# A nanobody against a Synechococcus DUF1823 family protein

The target was a DUF1823 family protein from an unclassified Synechococcus: MKDELLWQILDGGLEDHLVCELIWERLGYLQAADLVWQAGPATPPEWSKAYPIAPDFIAERAPTVMLTRSIPTAYKQLLKEELGFKGYQINQLVPRLTRRATAVSWLLAWRKTKDGPVGSINK

The starting nanobody, numbered sequentially along its chain, was: QVQLQESGGGLVQPGGSLRLSCTASESSYDLLSMGWYRQISGKERELVARIYIERGTADYSDSVKGRFTITRDNTKNTVYLQMNSLKRGDTAVYYCNARVISGAGLQQIWGQGTQVTVSS

Backbone model:
């Protein structure tokens, strides 16, 4: 996933549904026959139990809170470290934008985990 | 712009196997998923199988589960549909589909279609 797309999400671009699809796909949710996104076999058990139907990470606070808690502590600064994001201005502190920042932070953590330390994911 | 190159297909006996392939051209878009839809004569186009590029998870229609397998070559933007235990009801035109995303949003790209005929 390219940094340019991540910045467009941070700036309020890309439709909310598409931002969610990026996360749903990575969480292993499936959209059989172009219908509702549902938890799949690869969806972590805590997500499939809480959200058997894929949640709206932009419109709903509770799924965003769970998303934030799922980010490993080592990866909580990636907005600053990888994108140079310095935070929103006070007039931008609205739920739609702040939840998009959470979404981008999670997507960066996902990208880092795929390239991250071998020992933390070994089986 | 993304272009799809399809190959495979043809005539096969019931119980036989075929393998379809589809390659997406390199582009400035991010590729989200690739897969196949099919159109059985007189019916609407329906999903057969889809692979989500980032995670590699696959989704199948109920009619093909256990018989068809979608896989991906990570190095070439190529996906394969292995179709085993083919039935006469699988006769259709199979269309490769790719979902791509950019700052402009989501776009679906379609292949030209590949005939698969299951007949004795």
């Amino acid at each position: 996933m390219k940094d340019e797309l991540l910045w467009q999400i941070l700036d309020g671009g890309l439709e909310d549904h598409l931002v969610c699809e990026l996360i749903w796909e990575r969480l292993g949710y499936l959209q059989a026959a172009d219908l509702v996104w549902q938890a799949g076999p690869a969806t972590p058990p805590e997500w499939s139990k809480a959200y058997p139907i894929a949640p709206d990470f932009i419109a709903e606070r509770a799924p965003t809170v769970m998303l934030t808690r799922s980010i490993p502590t080592a990866y909580k600064q990636l907005l600053k470290e990888e994108l140079g994001f310095k935070g929103y201005q006070i007039n931008q502190l609205v739920p739609r934008l702040t939840r998009r920042a959470t979404a981008v932070s999670w997507l960066l953590a996902w990208r880092k985990t795929k390239d991250g330390p071998v020992g933390s994911i070994n089986k | 712009q993304v272009q799809l190159q399809e190959s495979g297909g043809g005539l096969v006996q019931p119980g036989g196997s075929l393998r379809l392939s589809c390659t997406a051209s390199e582009s400035s878009y991010d590729l989200l998923s690739m897969g196949w839809y099919r159109q059985i004569s007189g019916k609407e186009r329906e999903l057969v199988a889809r692979i989500y590029i980032e995670r590699g998870t696959a989704d199948y229609s109920d009619s093909v589960k256990g018989r068809f397998t979608i896989t991906r070559d990570n190095t070439k933007n190529t996906v394969y549909l292995q179709m085993n235990s083919l039935k006469r009801g699988d006769t259709a035109v199979y269309y490769c589909n790719a979902r791509v995303i950019s700052g402009a949003g989501l776009q679906q790209i379609w292949g030209q279609g590949t005939q698969v005929t299951v007949s004795s």

Every structure and binding outcome that follows came from prediction, and none was measured.

## CDR3 and the target's N-terminal region

The first trial made two substitutions in CDR3, p.Arg99Thr/p.Ser102Ile, and the pair was predicted to be strongly deleterious. The binder's Arg99 had formed a salt bridge with target Glu21, whereas Ser102 had only grazed target Leu5, Gln8 and Leu14. The variant could not be placed reliably on the target. Losing the charge pair was the likelier cause, but neither substitution was tried alone.

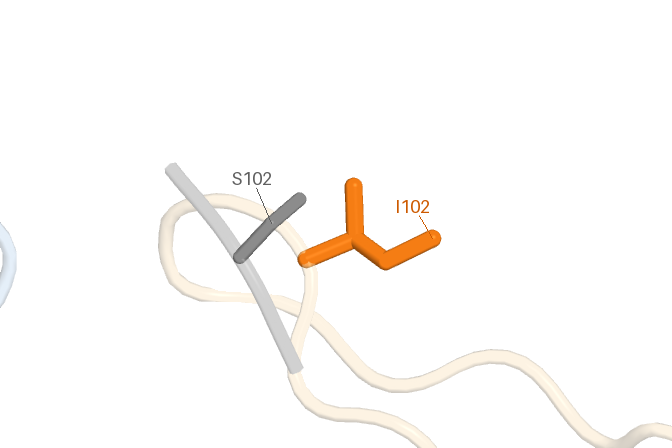
The p.Ser102Ile site, with no target residue near enough to draw; close-ups show the old side chain in gray, the new in orange and target residues in blue. Each close-up shows one of several predicted models, with close polar atoms joined by dashes; the discussion ignores those that don't recur across predictions.

Further along the loop, p.Gly103Asn was computed to be unfavorable. The glycine backbone had hydrogen-bonded to target Gln8, while asparagine merely brushed target Glu4. The binder's Arg50 and Tyr52 also lost their hydrogen bonds to the backbone of target Gln31. Glycine permits backbone shapes that other residues resist, and this loop may have relied on one.

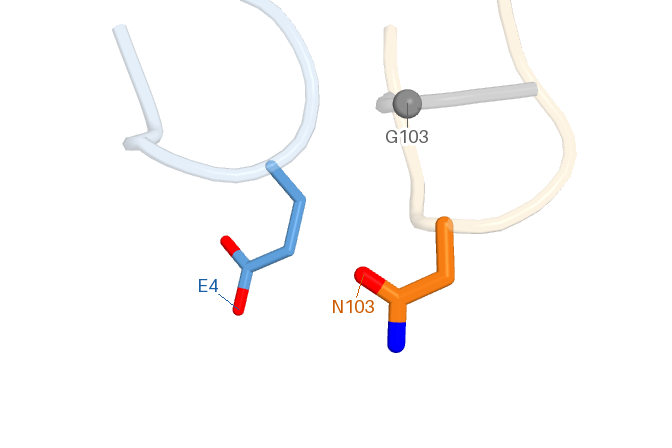
The p.Gly103Asn substitution beside target Glu4.

## CDR2 and the surface around target Glu25

Next came p.Arg55Asn in CDR2, and predicted affinity was far lower. Arginine had lain against target Arg26 and Trp110 while hydrogen-bonding to the backbone of target Arg26 and Ala42. With asparagine, no dependable binding arrangement emerged. Asparagine can donate hydrogen bonds too, but it probably lacked the length to cover that surface.

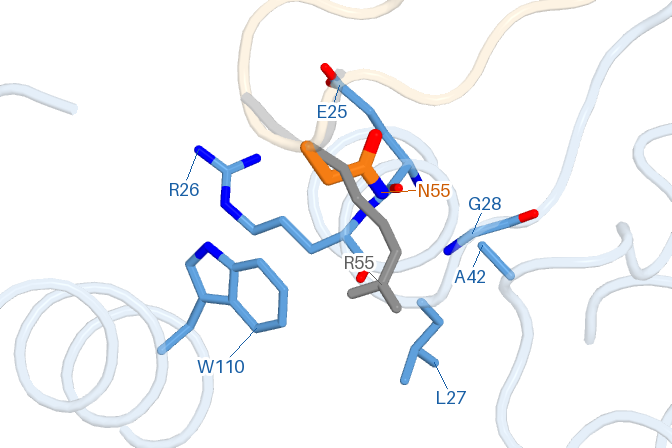
The p.Arg55Asn substitution with target Glu25, Arg26, Ala42 and Trp110.

In the same loop, p.Tyr52Asp was predicted to be severely damaging. The tyrosine had rested on target Glu25, Leu30 and Trp37 and made a hydrogen bond to the backbone of target Gln31. Aspartate removed the ring and would have brought a negative charge near that glutamate. Either change could explain why the model found no convincing complex.

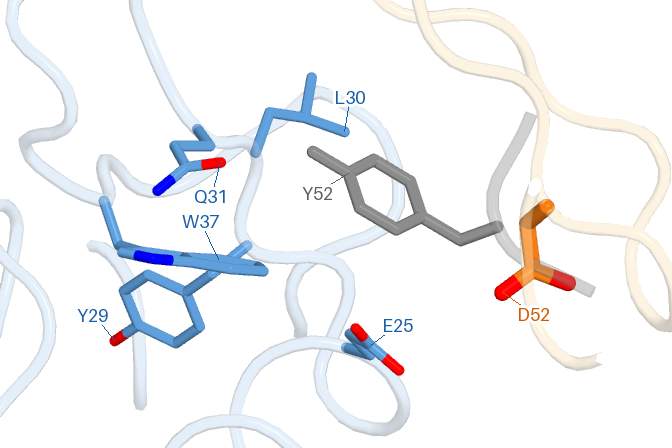
The p.Tyr52Asp substitution among target Glu25, Leu30, Gln31 and Trp37.

The following trial, p.Tyr52Ile, had a strongly negative predicted effect. Again the binder's placement was uncertain. Isoleucine is uncharged and hydrophobic, so repulsion could not be the whole story at this position. A branched side chain apparently could not stand in for a flat ring tipped with a hydroxyl.

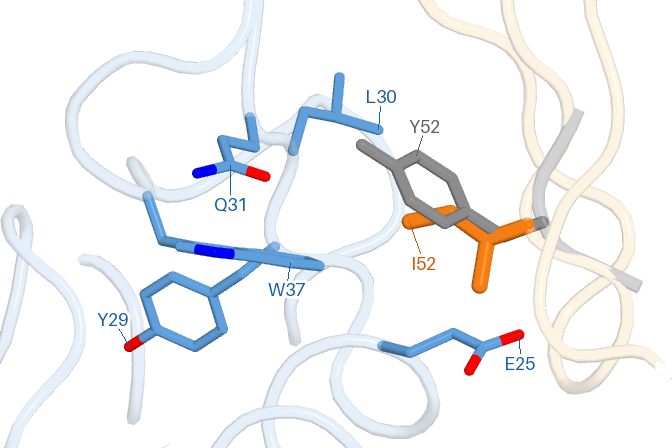
The p.Tyr52Ile substitution among target Glu25, Leu30, Gln31 and Trp37.

Back at binder position 55, p.Arg55Tyr was computed to be highly unfavorable. No reliable complex remained in which to read new contacts. Tyrosine offered plenty of surface, but its rigid ring may have been unable to follow the path that arginine's flexible chain took across target Arg26 and Trp110.

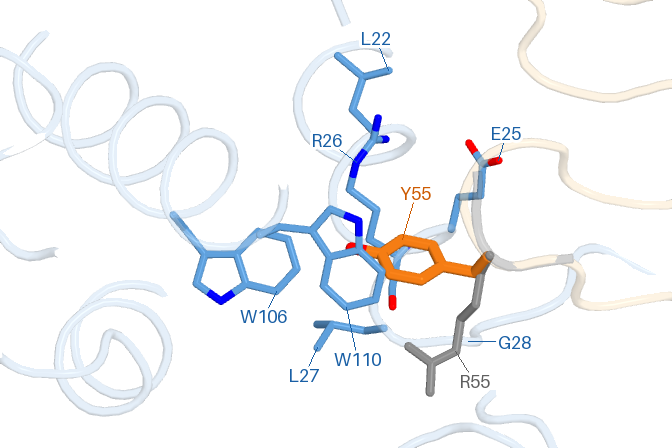
The p.Arg55Tyr substitution with target Glu25, Arg26, Trp106 and Trp110.

## CDR1 near target Lys2

In CDR1, p.Ser27His was predicted to be neutral. Serine had made only glancing contact with target Lys2, and histidine found no lasting partner. There seemed to be little to gain or lose at this edge of the interface, and the substitution was not kept.

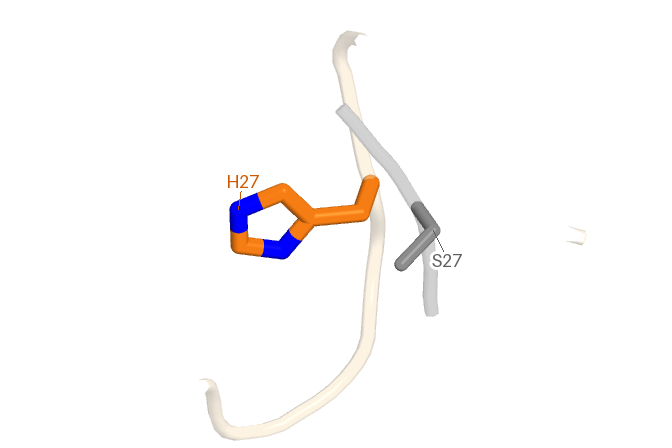
The p.Ser27His site, with no target residue close enough to be shown.

One residue along, p.Ser28His was predicted to be deleterious. The backbone of Ser28 had hydrogen-bonded to target Lys2, which histidine only skimmed. Hydrogen bonds from binder Arg50 to target Gln31 and from the backbone of binder Glu54 to target Lys114 disappeared too, suggesting that the larger residue disturbed how the nanobody sat. The parent sequence was therefore still the starting design.

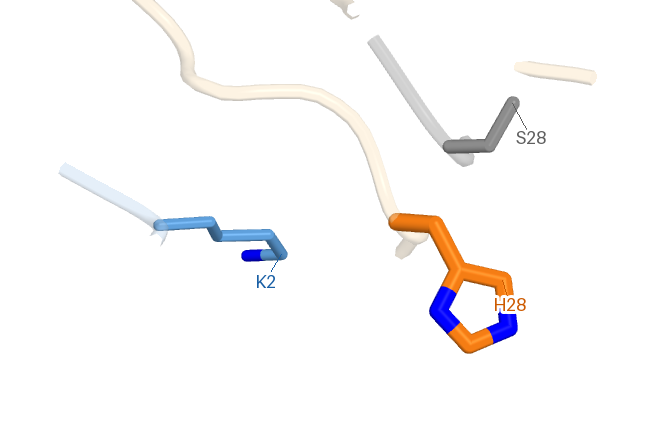
The p.Ser28His substitution beside target Lys2.

## The CDR2 flanks and target Leu30

The CDR2 substitution p.Thr57Val was predicted to be beneficial, and it entered the parent sequence. Both threonine and valine lay at the fringe of target Leu30 and Ala42, and binder Glu54 actually lost its backbone hydrogen bond to target Lys114, so the contacts did not explain the gain. Valine replaces a hydroxyl with a methyl group in nearly the same shape, which may have suited the nearby leucine.

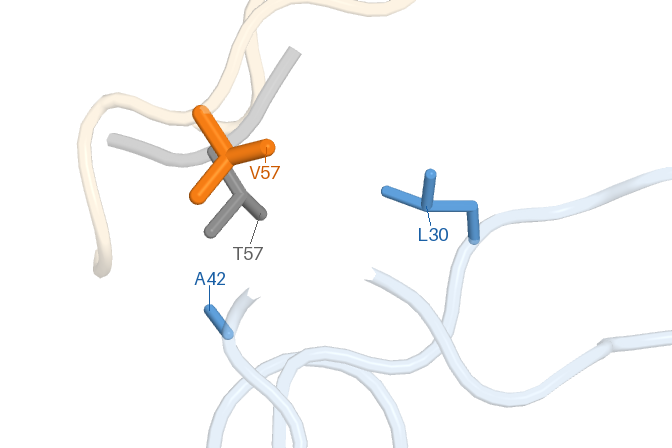
The p.Thr57Val substitution near target Leu30 and Ala42.

On that background, p.Arg50Tyr/p.Tyr52Ile gave a far lower predicted affinity. Both original CDR2 residues had hydrogen-bonded to target Gln31, and without them the model could not settle on a binding mode. The isoleucine had already been very damaging alone in the predictions, so this trial said little about tyrosine at position 50.

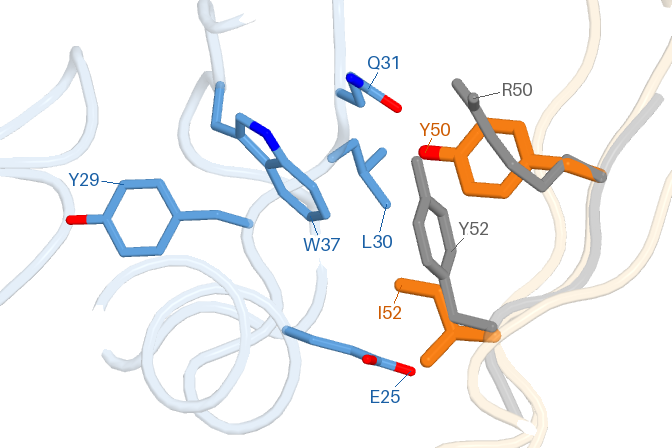
The p.Arg50Tyr/p.Tyr52Ile pair with target Glu25, Leu30, Gln31 and Trp37.

At the far end of CDR2, p.Asp59Leu was predicted to be strongly deleterious. Aspartate had sat against target Leu30, which might make leucine seem a natural replacement. Yet the new side chain gave up that contact and only brushed target Gln31. Binder Val57 now leaned on target Leu30, while binder Arg50 lost its bond to the backbone of target Gln31.

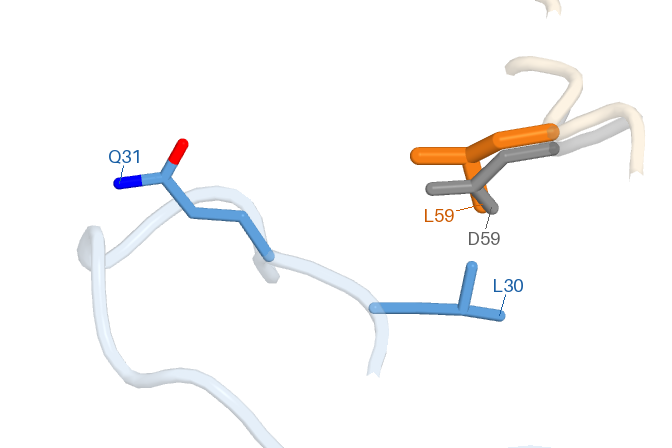
The p.Asp59Leu substitution beside target Leu30 and Gln31.

At the same position, p.Asp59Tyr was computed to be highly unfavorable. Tyrosine lay against target Ala32, and binder Val57 and Ile101 gained contacts with target Leu30 and Leu5, respectively. Nevertheless, the same hydrogen bond from binder Arg50 vanished. One reading of both trials was that the small, acidic Asp59 helped position that arginine, a service extra packing could not replace.

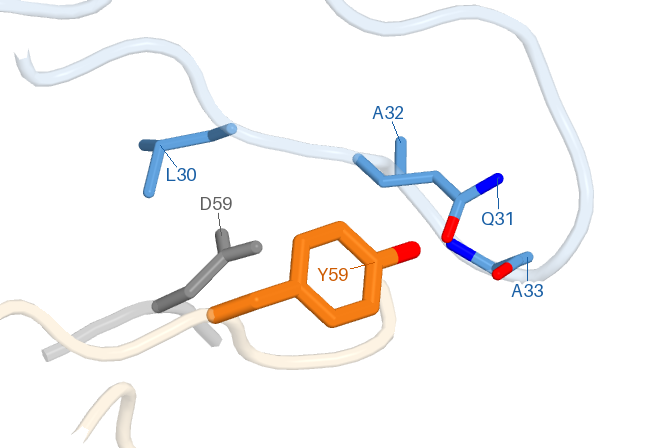
The p.Asp59Tyr substitution with target Leu30, Gln31, Ala32 and Ala33.

## CDR1, CDR3 and the target's helical leucines

With p.Asp30Tyr in CDR1, predicted affinity was higher, and the substitution was carried forward. Aspartate had hovered at the edge of target Met1, Lys2 and Leu5. Tyrosine nestled against target Met1, Leu5, Leu22 and Asn122 and hydrogen-bonded to target Arg26. The nanobody also shifted: its Leu31 and Ile53 met target Ile121, and its Leu31 backbone bonded to target Asn122. This largely nonpolar patch plausibly suited an aromatic ring better than a carboxylate, which is costly to remove from water.

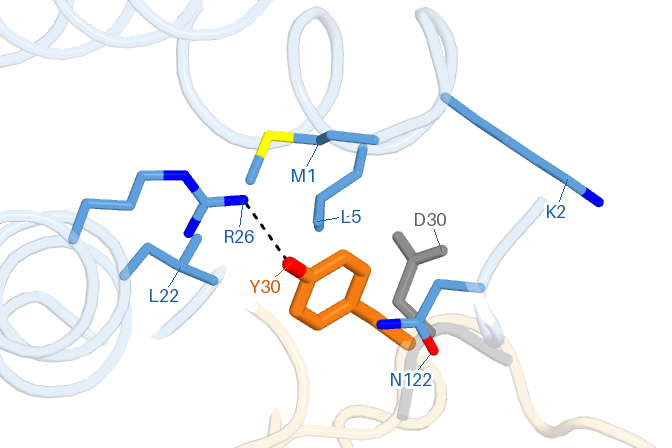
The p.Asp30Tyr substitution among target Met1, Lys2, Leu5, Leu22, Arg26 and Asn122.

A trial spanning CDR1 and CDR3, p.Tyr29Asp/p.Gly105Arg, was predicted to be advantageous, and both substitutions joined the parent sequence. Binder position 29 had no persistent target contact before or after. Gly105 had grazed target Leu18, and arginine also came lightly within reach of target Glu15. Meanwhile, binder Ala104 gained packing against target Leu14, and binder Leu31 lost its packing against target Ile121. Attraction to the glutamate may have helped, but no salt bridge appeared, and neither substitution could be credited separately.

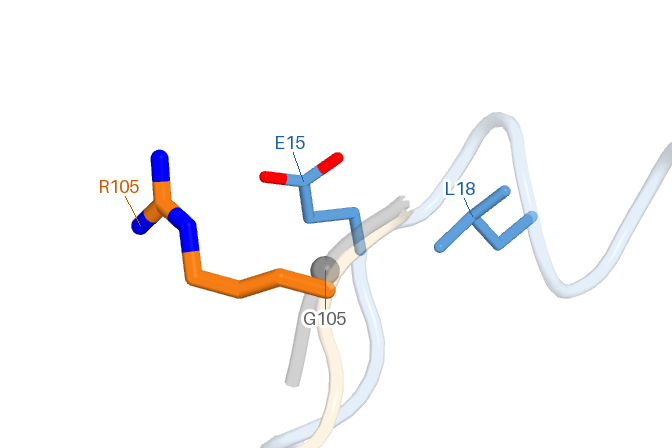
The p.Gly105Arg substitution near target Glu15 and Leu18.

## CDR2 and the target's tryptophans

The substitution p.Arg55Met was predicted to be tolerated, with no clear change, so the parent sequence kept arginine. Methionine preserved the packing against target Arg26 and Trp110. It lost the hydrogen bond to that arginine's backbone, but contacted target Glu25 and bonded to it through its own backbone. Binder Ile101 also picked up target Leu18. Although asparagine and tyrosine had been tried on an earlier parent sequence, the comparison suggested that length and flexibility mattered more here than charge.

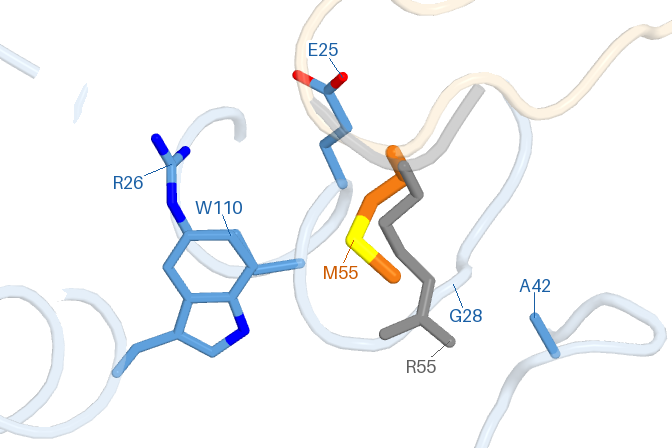
The p.Arg55Met substitution with target Glu25, Arg26, Ala42 and Trp110.

For p.Tyr52His, the predicted effect was strongly negative. The smaller ring still met target Glu25 and Trp37, but lost the packing against target Leu30 and the bond to target Gln31. The disturbance spread: binder Glu54 lost hydrogen bonds to target Glu25 and Trp110, and binder Tyr30 parted from target Leu22. A new contact between binder Arg55 and target Glu25 evidently did not compensate.

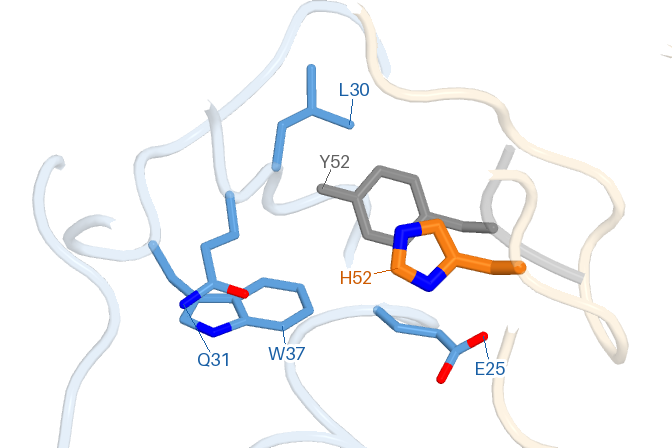
The p.Tyr52His substitution among target Glu25, Leu30, Gln31 and Trp37.

A larger ring, introduced by p.Tyr52Trp, was predicted to be severely damaging. Like histidine, tryptophan kept target Glu25 and Trp37 but missed Leu30 and Gln31. Binder Leu31, Arg55 and Val57 gained some packing, yet Arg55 came off target Trp110 and binder Ile101 came off target Leu22. Aromatic character alone thus seemed insufficient, and the site appeared to need tyrosine's particular shape and hydrogen bond.

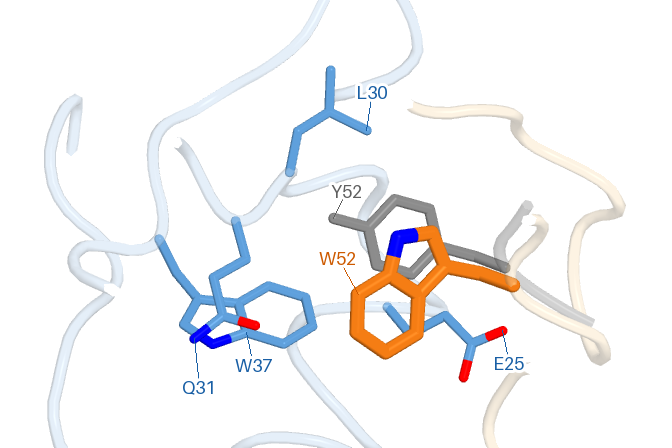
The p.Tyr52Trp substitution among target Glu25, Leu30, Gln31 and Trp37.

## The interface as a whole

The best design carried p.Tyr29Asp/p.Asp30Tyr/p.Thr57Val/p.Gly105Arg. It was computed to be far more favorable than the start, and its interface was modelled with confidence.

Its sequence was: QVQLQESGGGLVQPGGSLRLSCTASESSDYLLSMGWYRQISGKERELVARIYIERGVADYSDSVKGRFTITRDNTKNTVYLQMNSLKRGDTAVYYCNARVISGARLQQIWGQGTQVTVSS

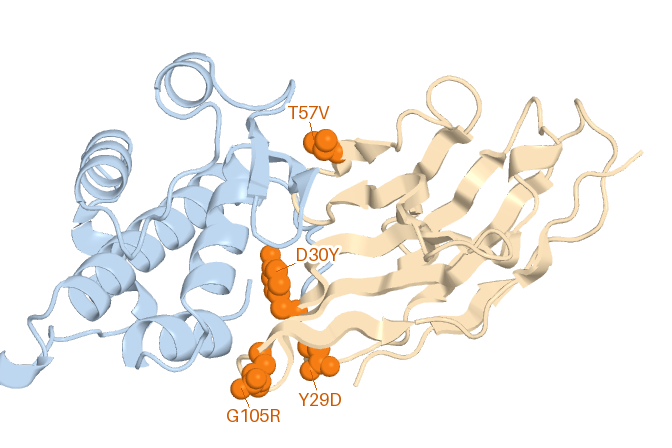
The final complex, with the target in pale blue, the binder in pale orange and the side chains that differ from the start as orange spheres.

So what did this target want from a binder? In CDR2, the predictions favored tyrosine at position 52, covering target Glu25, Leu30 and Trp37 and bonding to the backbone of target Gln31. They favored a long, flexible arginine or methionine at 55 against target Arg26 and Trp110, valine over threonine at 57, and aspartate at 59. Binder Ile53 and Glu54 were never varied, but both held target Glu25 through their backbones, and Glu54 added a salt bridge to target Arg26 and a hydrogen bond to target Trp110.

On the target's leucine-rich surface, the predictions favored tyrosine at binder position 30, with Ile101, Ala104 and Leu106 of CDR3 supplying further nonpolar contacts. They also supported keeping the binder's Gly103 and, less certainly, its Arg99 opposite target Glu21. Binder Asp29 and Arg105 were supported only as a pair.

The predictions argued against every replacement tried for binder Tyr52, against asparagine or tyrosine at 55, against leucine or tyrosine at 59, and against the bulkier residues tried at 28 and 103. Overall, they favored adding nonpolar surface where contact had been loose, while preserving the closely fitted packing and hydrogen bonds at the heart of CDR2.